# Substitutions in a nanobody against a Calditrichota response regulator

The target is a response regulator from Calditrichota, possibly a single domain of it.

Target sequence: MRALIVEDNFTNRKILQRFLEDKFETDVAVDGLEAVAAFQEALNEGKPYNVIFLDIMMPNKDGMEVLRDIREYEEKRGIMGLDGVKIIMTSSLEGNHDILNAFKAGCEAYIVKPYNKQQIEARLAELGCDTVTV

Starting nanobody, numbered sequentially along the chain: QVQLVESGGGLVQAGGSLRLSCAASGFTSDDYIMHWYRQAPGKEREWVAAIDSEDGETHYADSVKGRFTISRDNAKNTVYLQMNSLKPEDTAVYYCNVVIITEDYEVYQYWGQGTQVTVSS

All structures and changes in binding described here are computed predictions, not measurements.

## Round 1: Glu54 to Ser and Glu57 to Asp

Both substitutions are in the nanobody's CDR2. Glu54 forms a salt bridge with the target's Arg18 but sits near its like-charged Glu21. Glu57 lies against the target's Phe10 and forms a salt bridge with its Lys14.

The pair is predicted to be tolerated, with no clear gain, and is not kept. Ser54 hydrogen bonds to Arg18, while Asp57 preserves the glutamate's contacts. Losing an attraction and a repulsion together at position 54 may roughly balance out.

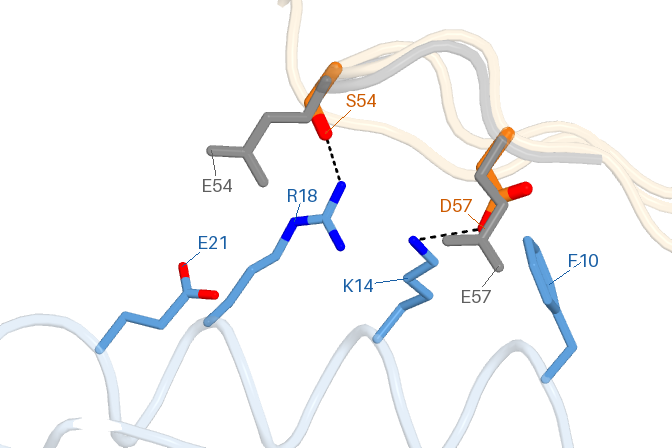
Glu54 to Ser and Glu57 to Asp near Phe10, Lys14, Arg18 and Glu21, with old side chains gray, new ones orange and target residues blue. Dashes in these pictures mark polar contacts in a single prediction; the text goes by what most predictions agree on, which may be fewer bonds.

## Round 2: Glu54 to Ile and Glu106 to Thr

The nanobody's Glu54, between the target's Arg18 and Glu21, becomes hydrophobic. Glu106, in CDR3, has no steady contact with the target.

The modelled interaction is about as strong as before, so the starting design stays. Ile54 only grazes Arg18, and Thr106 makes no lasting contact. The salt bridge at position 54 appears dispensable.

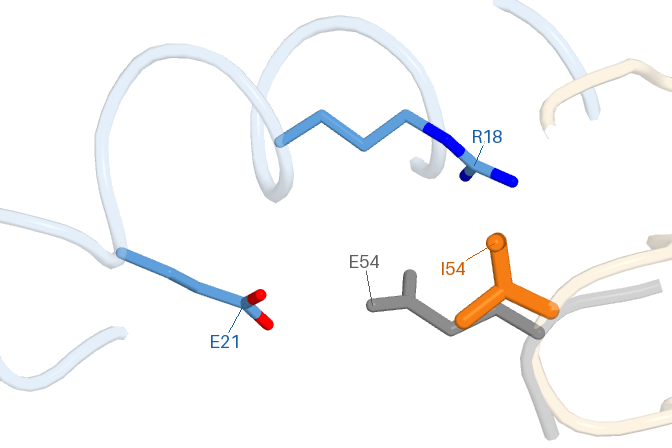
Glu54 to Ile, with the target's Arg18 and Glu21.

## Round 3: Asp52 to Ala

Asp52, in CDR2, rests against the target's Phe10 and Lys14 and forms salt bridges with both Lys14 and Arg18.

This substitution is predicted to be damaging and is dropped. The nanobody can no longer be placed reliably on the target. Alanine cannot pair with either positive side chain, which probably explains the loss.

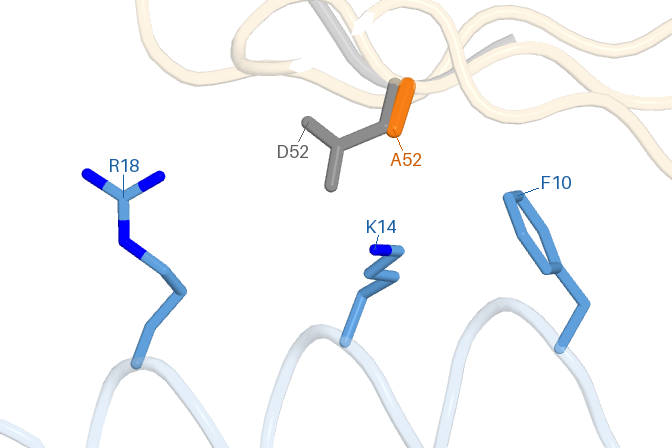
Asp52 to Ala, with the target's Phe10, Lys14 and Arg18.

## Round 4: Ile101 to Val and Tyr105 to Asn

Two CDR3 side chains shrink. Ile101 leans on the target's Arg18, and Tyr105 on its Phe19 and Lys117.

The modelled interaction gets weaker, and both are discarded. No dependable binding arrangement emerges. Smaller side chains may cover this surface too poorly, though either substitution could be responsible.

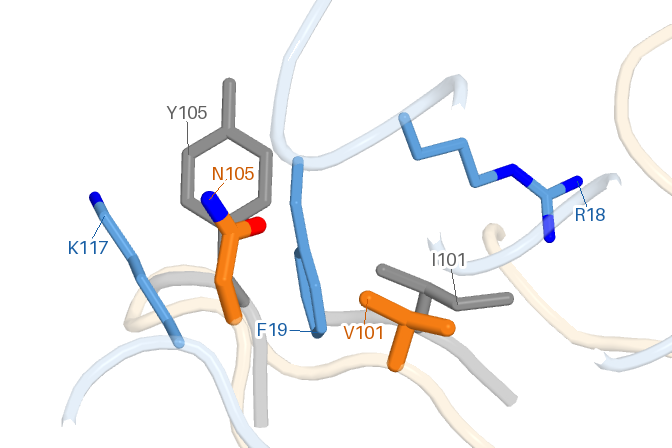
Ile101 to Val and Tyr105 to Asn, with the target's Arg18, Phe19 and Lys117.

## Round 5: Asp52 to Tyr and Thr58 to Leu

In CDR2, Asp52 bridges the target's Lys14 and Arg18, while Thr58 just brushes its Phe10.

Together the substitutions are predicted to be damaging, and neither is kept. The position of the nanobody becomes uncertain. Tyrosine, like alanine, lacks the negative charge, so its bulk may be no replacement for the salt bridges. Leu58 could also contribute.

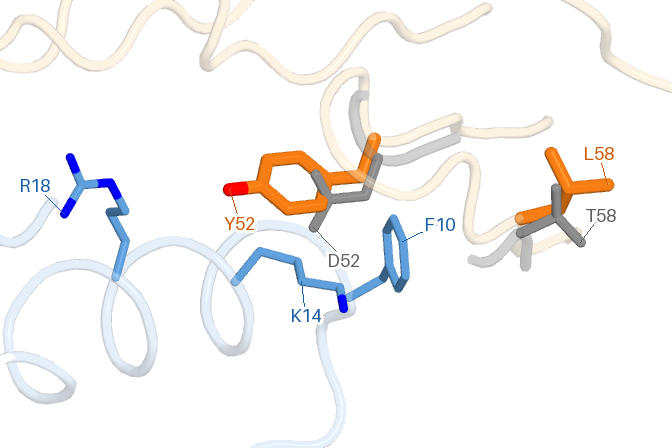
Asp52 to Tyr and Thr58 to Leu, with the target's Phe10, Lys14 and Arg18.

## Round 6: Asp31 to Leu and Ile33 to Leu

These positions are in CDR1. Asp31 forms a salt bridge with the target's Arg18, and Ile33 sits against its Thr11 and Lys14.

Modelled binding weakens, and the starting design remains. The complex is too uncertain to show new contacts. Leu31 removes a charge partner for Arg18, and Leu33 moves a side-chain branch, so either charge or fit could be the cause.

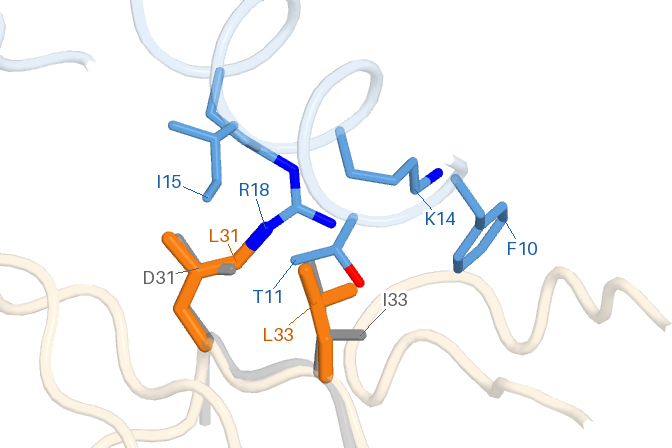
Asp31 to Leu and Ile33 to Leu, with the target's Phe10, Thr11, Lys14, Ile15 and Arg18.

## Round 7: Asp31 to Leu and Tyr105 to Arg

Asp31 in CDR1 pairs with the target's Arg18, while Tyr105 in CDR3 covers its Phe19 and Lys117.

The combination is predicted to be damaging and is set aside. It yields no trustworthy complex. Both substitutions make the nanobody more positive beside positive target residues, which is a plausible penalty, and the aromatic ring is lost too.

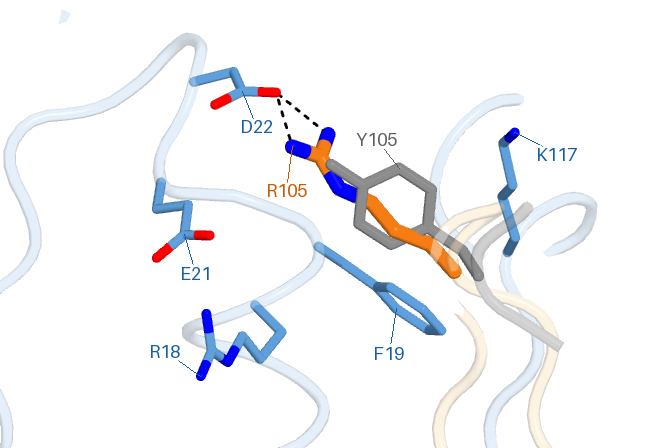
Tyr105 to Arg, with the target's Arg18, Phe19, Glu21, Asp22 and Lys117.

## Round 8: Glu54 to Arg and Glu106 to Tyr

The charge of CDR2's Glu54, which attracts the target's Arg18 and repels its Glu21, is reversed. Glu106 in CDR3 has no regular partner on the target.

The modelled interaction is essentially unchanged, and the pair is not adopted. Arg54 forms a salt bridge with Glu21 but lies against the like-charged Arg18, apparently trading one conflict for another. Tyr106 finds no steady contact.

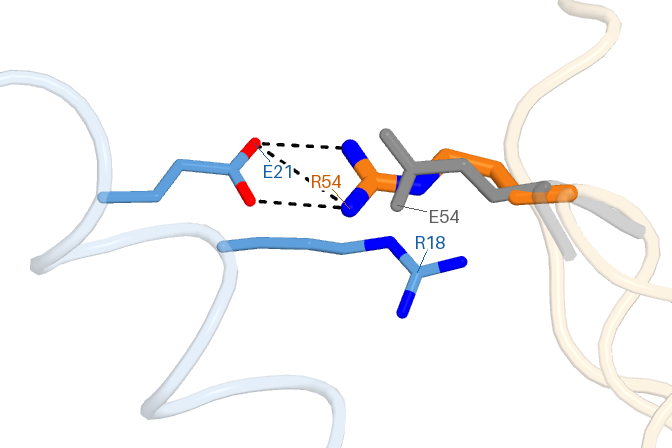
Glu54 to Arg, with the target's Arg18 and Glu21.

## Round 9: Asp55 to Asn and Ile101 to Leu

Asp55 in CDR2 forms a salt bridge with the target's Lys14, and Ile101 in CDR3 touches its Arg18.

These conservative substitutions are predicted to be damaging, so neither is carried forward. The nanobody has no well-defined placement. Asparagine keeps the shape but loses the charge, while leucine keeps the greasy character but alters the shape, and either might matter.

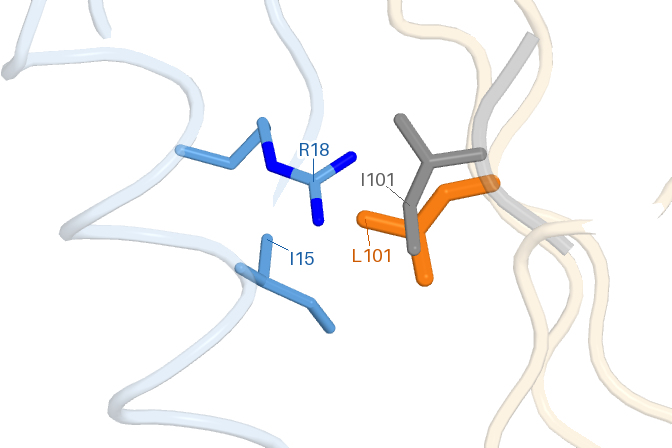
Ile101 to Leu, with the target's Ile15 and Arg18.

## Round 10: Thr58 to Ser and Tyr105 to Leu

Thr58 in CDR2 has only glancing contact with the target's Phe10. Tyr105 in CDR3 rests on its Phe19 and Lys117.

The modelled interaction gets weaker, leaving the starting design in place. New contacts cannot be assigned with confidence. Asn, Arg and Leu at position 105 have all accompanied losses, suggesting that the ring matters, although each came with a second substitution.

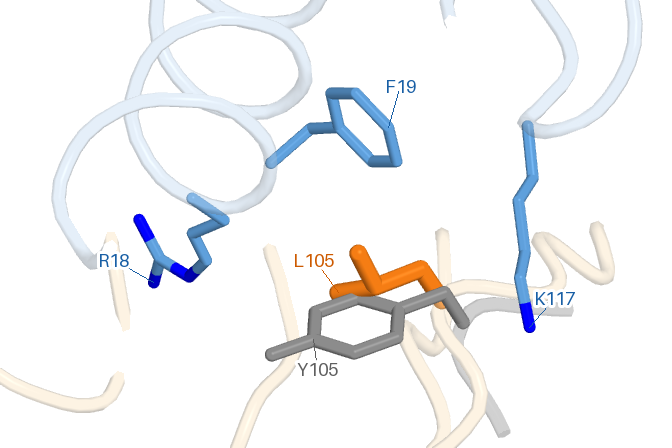
Tyr105 to Leu, with the target's Arg18, Phe19 and Lys117.

## Round 11: Glu54 to Ile

CDR2's Glu54, attracted to the target's Arg18 and repelled by its Glu21, is now replaced on its own.

The substitution is predicted to be advantageous and gives the best design so far. Ile54 makes little contact with Arg18, so the benefit may come from removing a charge from a mixed environment. That account is incomplete, since neutral Ser54 and Ile54 brought no gain in rounds 1 and 2. Their accompanying substitutions may have offset it, but the contacts do not show how.

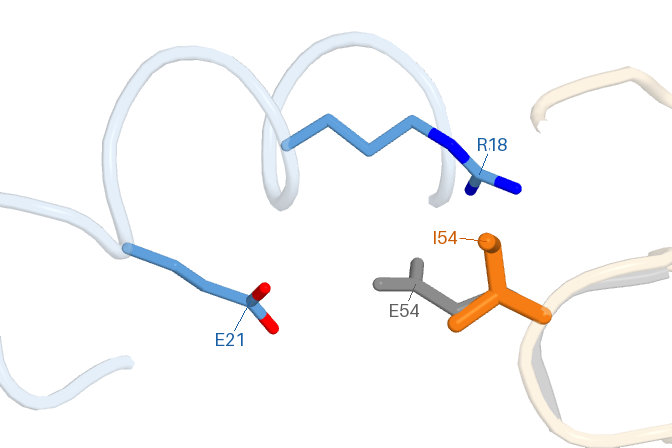
Glu54 to Ile, with the target's Arg18 and Glu21.

## Round 12: His59 to Ser and Val107 to Ile

In the design carrying Ile54, CDR2's His59 lies against the target's Phe10, and CDR3's Val107 against its Ile15.

The modelled interaction gets stronger, and both substitutions join the best design so far. Ser59 still touches Phe10, while Ile107 reaches both Ile15 and Phe19. The extra carbon may fill this hydrophobic patch better, though the serine could share the credit.

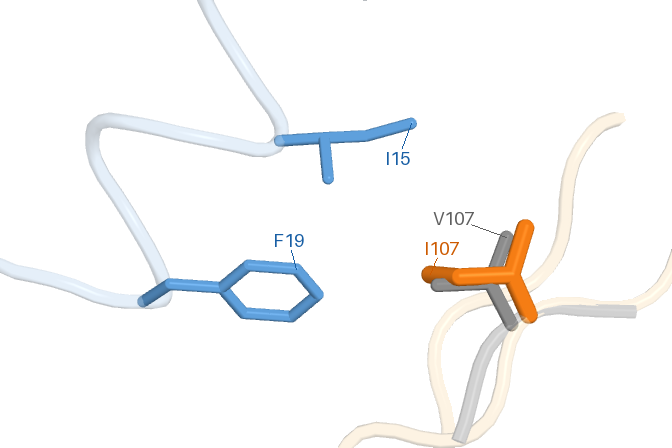
Val107 to Ile, with the target's Ile15 and Phe19.

## Round 13: Asp31 to Glu and Asp55 to Gln

Asp31 in CDR1 and Asp55 in CDR2 form salt bridges with the target's Arg18 and Lys14, respectively.

The pair is predicted to be damaging and is not retained. Glu31 keeps its salt bridge, but Gln55 offers Lys14 only a hydrogen bond, and the nanobody's Asp52 loses its bridge to Arg18. In CDR3, Ile101 gains contact with the target's Ile15, and Tyr105 touches and hydrogen bonds to Arg18. These additions apparently cannot make up for the disrupted charge network.

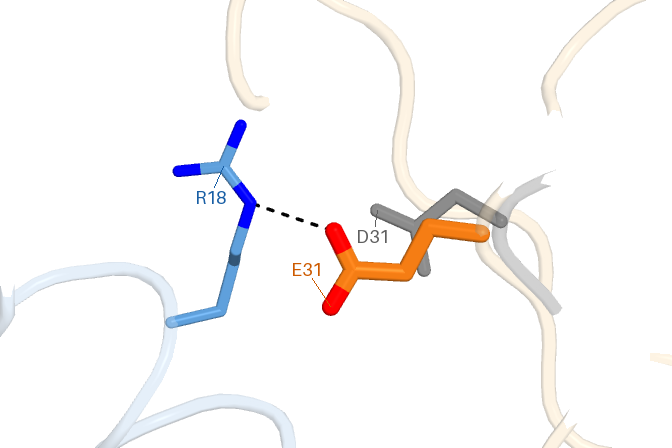
Asp31 to Glu, with the target's Arg18.

## Round 14: Val99 to Ile

Val99, in CDR3, sits against the target's Thr11.

Lengthening it is predicted to be tolerated without a clear benefit, so the round 12 design stands. Ile99 only skims the target's Thr11 and Ile15, suggesting that the added carbon contributes little useful packing.

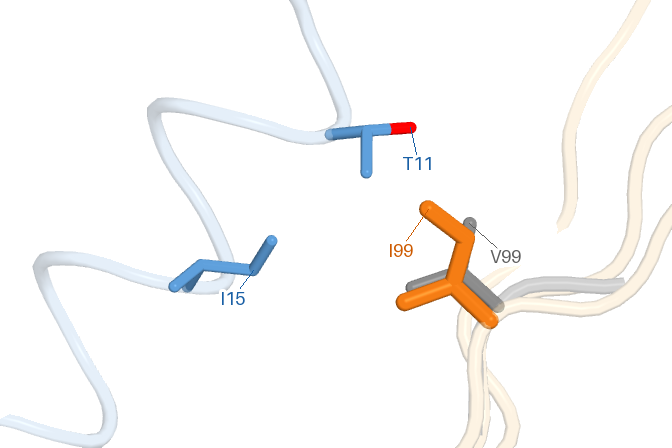
Val99 to Ile, with the target's Thr11 and Ile15.

## Round 15: Val99 to Ile and Gln109 to Glu

Val99, which touches the target's Thr11, is replaced along with Gln109, a CDR3 residue with no steady target contact.

Modelled binding strengthens, and the best design so far takes both substitutions. Ile99 again just grazes Thr11 and Ile15, and Glu109 has no lasting partner. Comparison with round 14 points to Glu109, at least alongside Ile99. The contacts do not explain the gain, though longer-range attraction to the target's positive residues is possible.

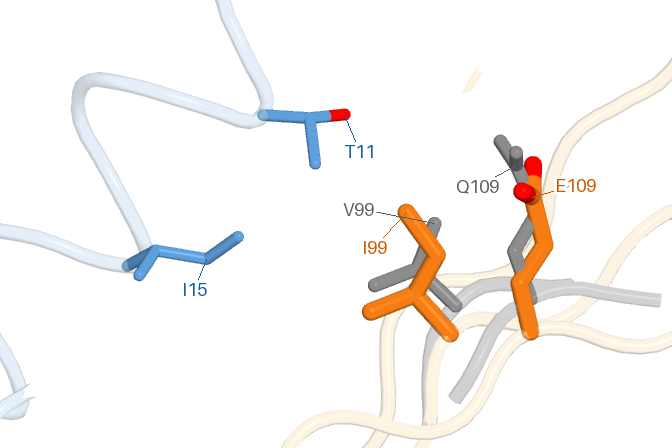
Val99 to Ile and Gln109 to Glu, with the target's Thr11 and Ile15.

## Round 16: Ser59 to Ala

Ser59, in CDR2, lies against the target's Phe10.

The modelled interaction stays about level, and serine is retained. Ala59 keeps the contact with Phe10, so the hydroxyl group seems to add little.

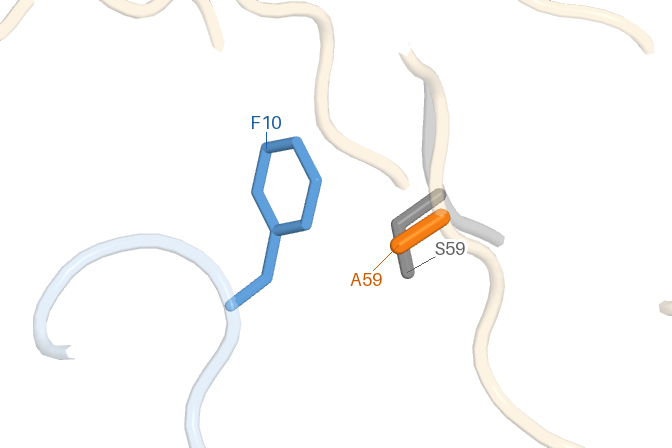
Ser59 to Ala, with the target's Phe10.

## Round 17: Asp52 to Ile and Ile107 to Val

CDR2's Asp52 touches the target's Phe10 and bridges its Lys14 and Arg18. CDR3's Ile107 rests against its Phe19.

The modelled interaction gets far weaker, and both substitutions are dropped. Ile52 touches Phe10 and Lys14 but forms no salt bridges, and Val107 contacts Ile15 instead of Phe19. The nanobody's Asp55 also loses its bridge to Lys14, and its Ile33 loses contact with Lys14 and Arg18. As with Ala52 and Tyr52, the missing charge is the likely main cause, though Val107 may add to the loss.

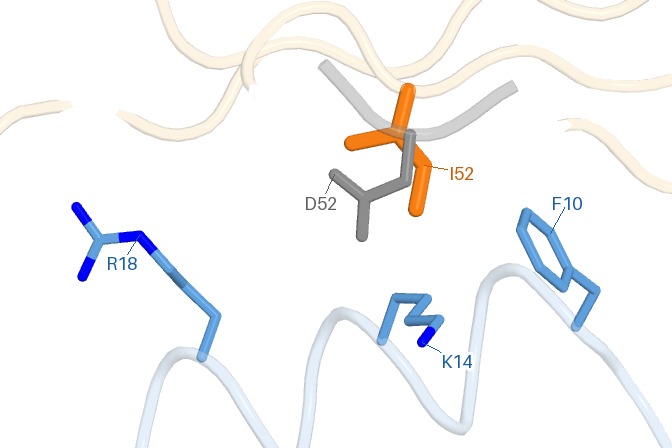
Asp52 to Ile, with the target's Phe10, Lys14 and Arg18.

## The resulting design

The best design overall comes from round 15 and carries Glu54 to Ile, His59 to Ser, Val99 to Ile, Val107 to Ile and Gln109 to Glu. It is predicted to bind far better than the starting nanobody, with moderate confidence in the modelled interface.

Final sequence: QVQLVESGGGLVQAGGSLRLSCAASGFTSDDYIMHWYRQAPGKEREWVAAIDSIDGETSYADSVKGRFTISRDNAKNTVYLQMNSLKPEDTAVYYCNVIIITEDYEIYEYWGQGTQVTVSS

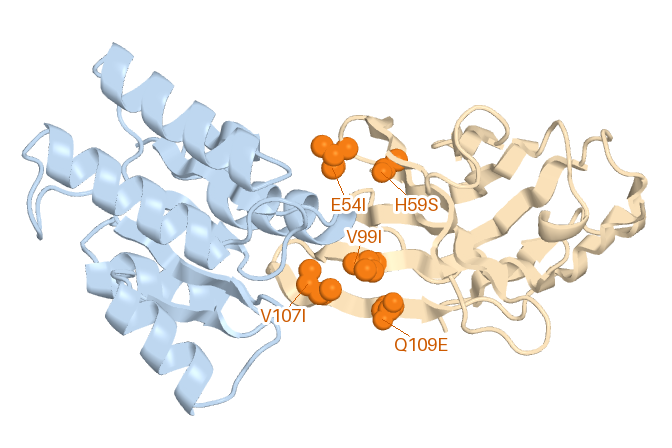
The final complex, with the target pale blue, the nanobody pale orange and the side chains that differ from the start as orange spheres.

## What this target wants from a binder

The predictions favor acidic side chains around the target's helical Lys14 and Arg18. The nanobody's Asp52 pairs with both and has the clearest support. Asp31 adds a bridge to Arg18, and Asp55 and Glu57 add bridges to Lys14.

Around these charges, the predictions favor close packing. The nanobody's Ile33 spans the target's Phe10, Thr11, Lys14 and Arg18, while its His35 hydrogen bonds to Thr11. Small side chains at nanobody positions 50 and 59 suffice against Phe10. In CDR3, Ile101 meets the target's Arg18, the aromatic Tyr105 covers Phe19 and Lys117, and Ile107 also meets Phe19. Isoleucine is favored at position 54, where the target presents both charges, as is Glu109 together with Ile99.

Above all, the predictions argue against removing the charge at nanobody position 52. They also discourage neutralizing Asp31 or Asp55, reshaping Ile33 or Ile101, and replacing the ring of Tyr105, although that evidence comes only from paired substitutions.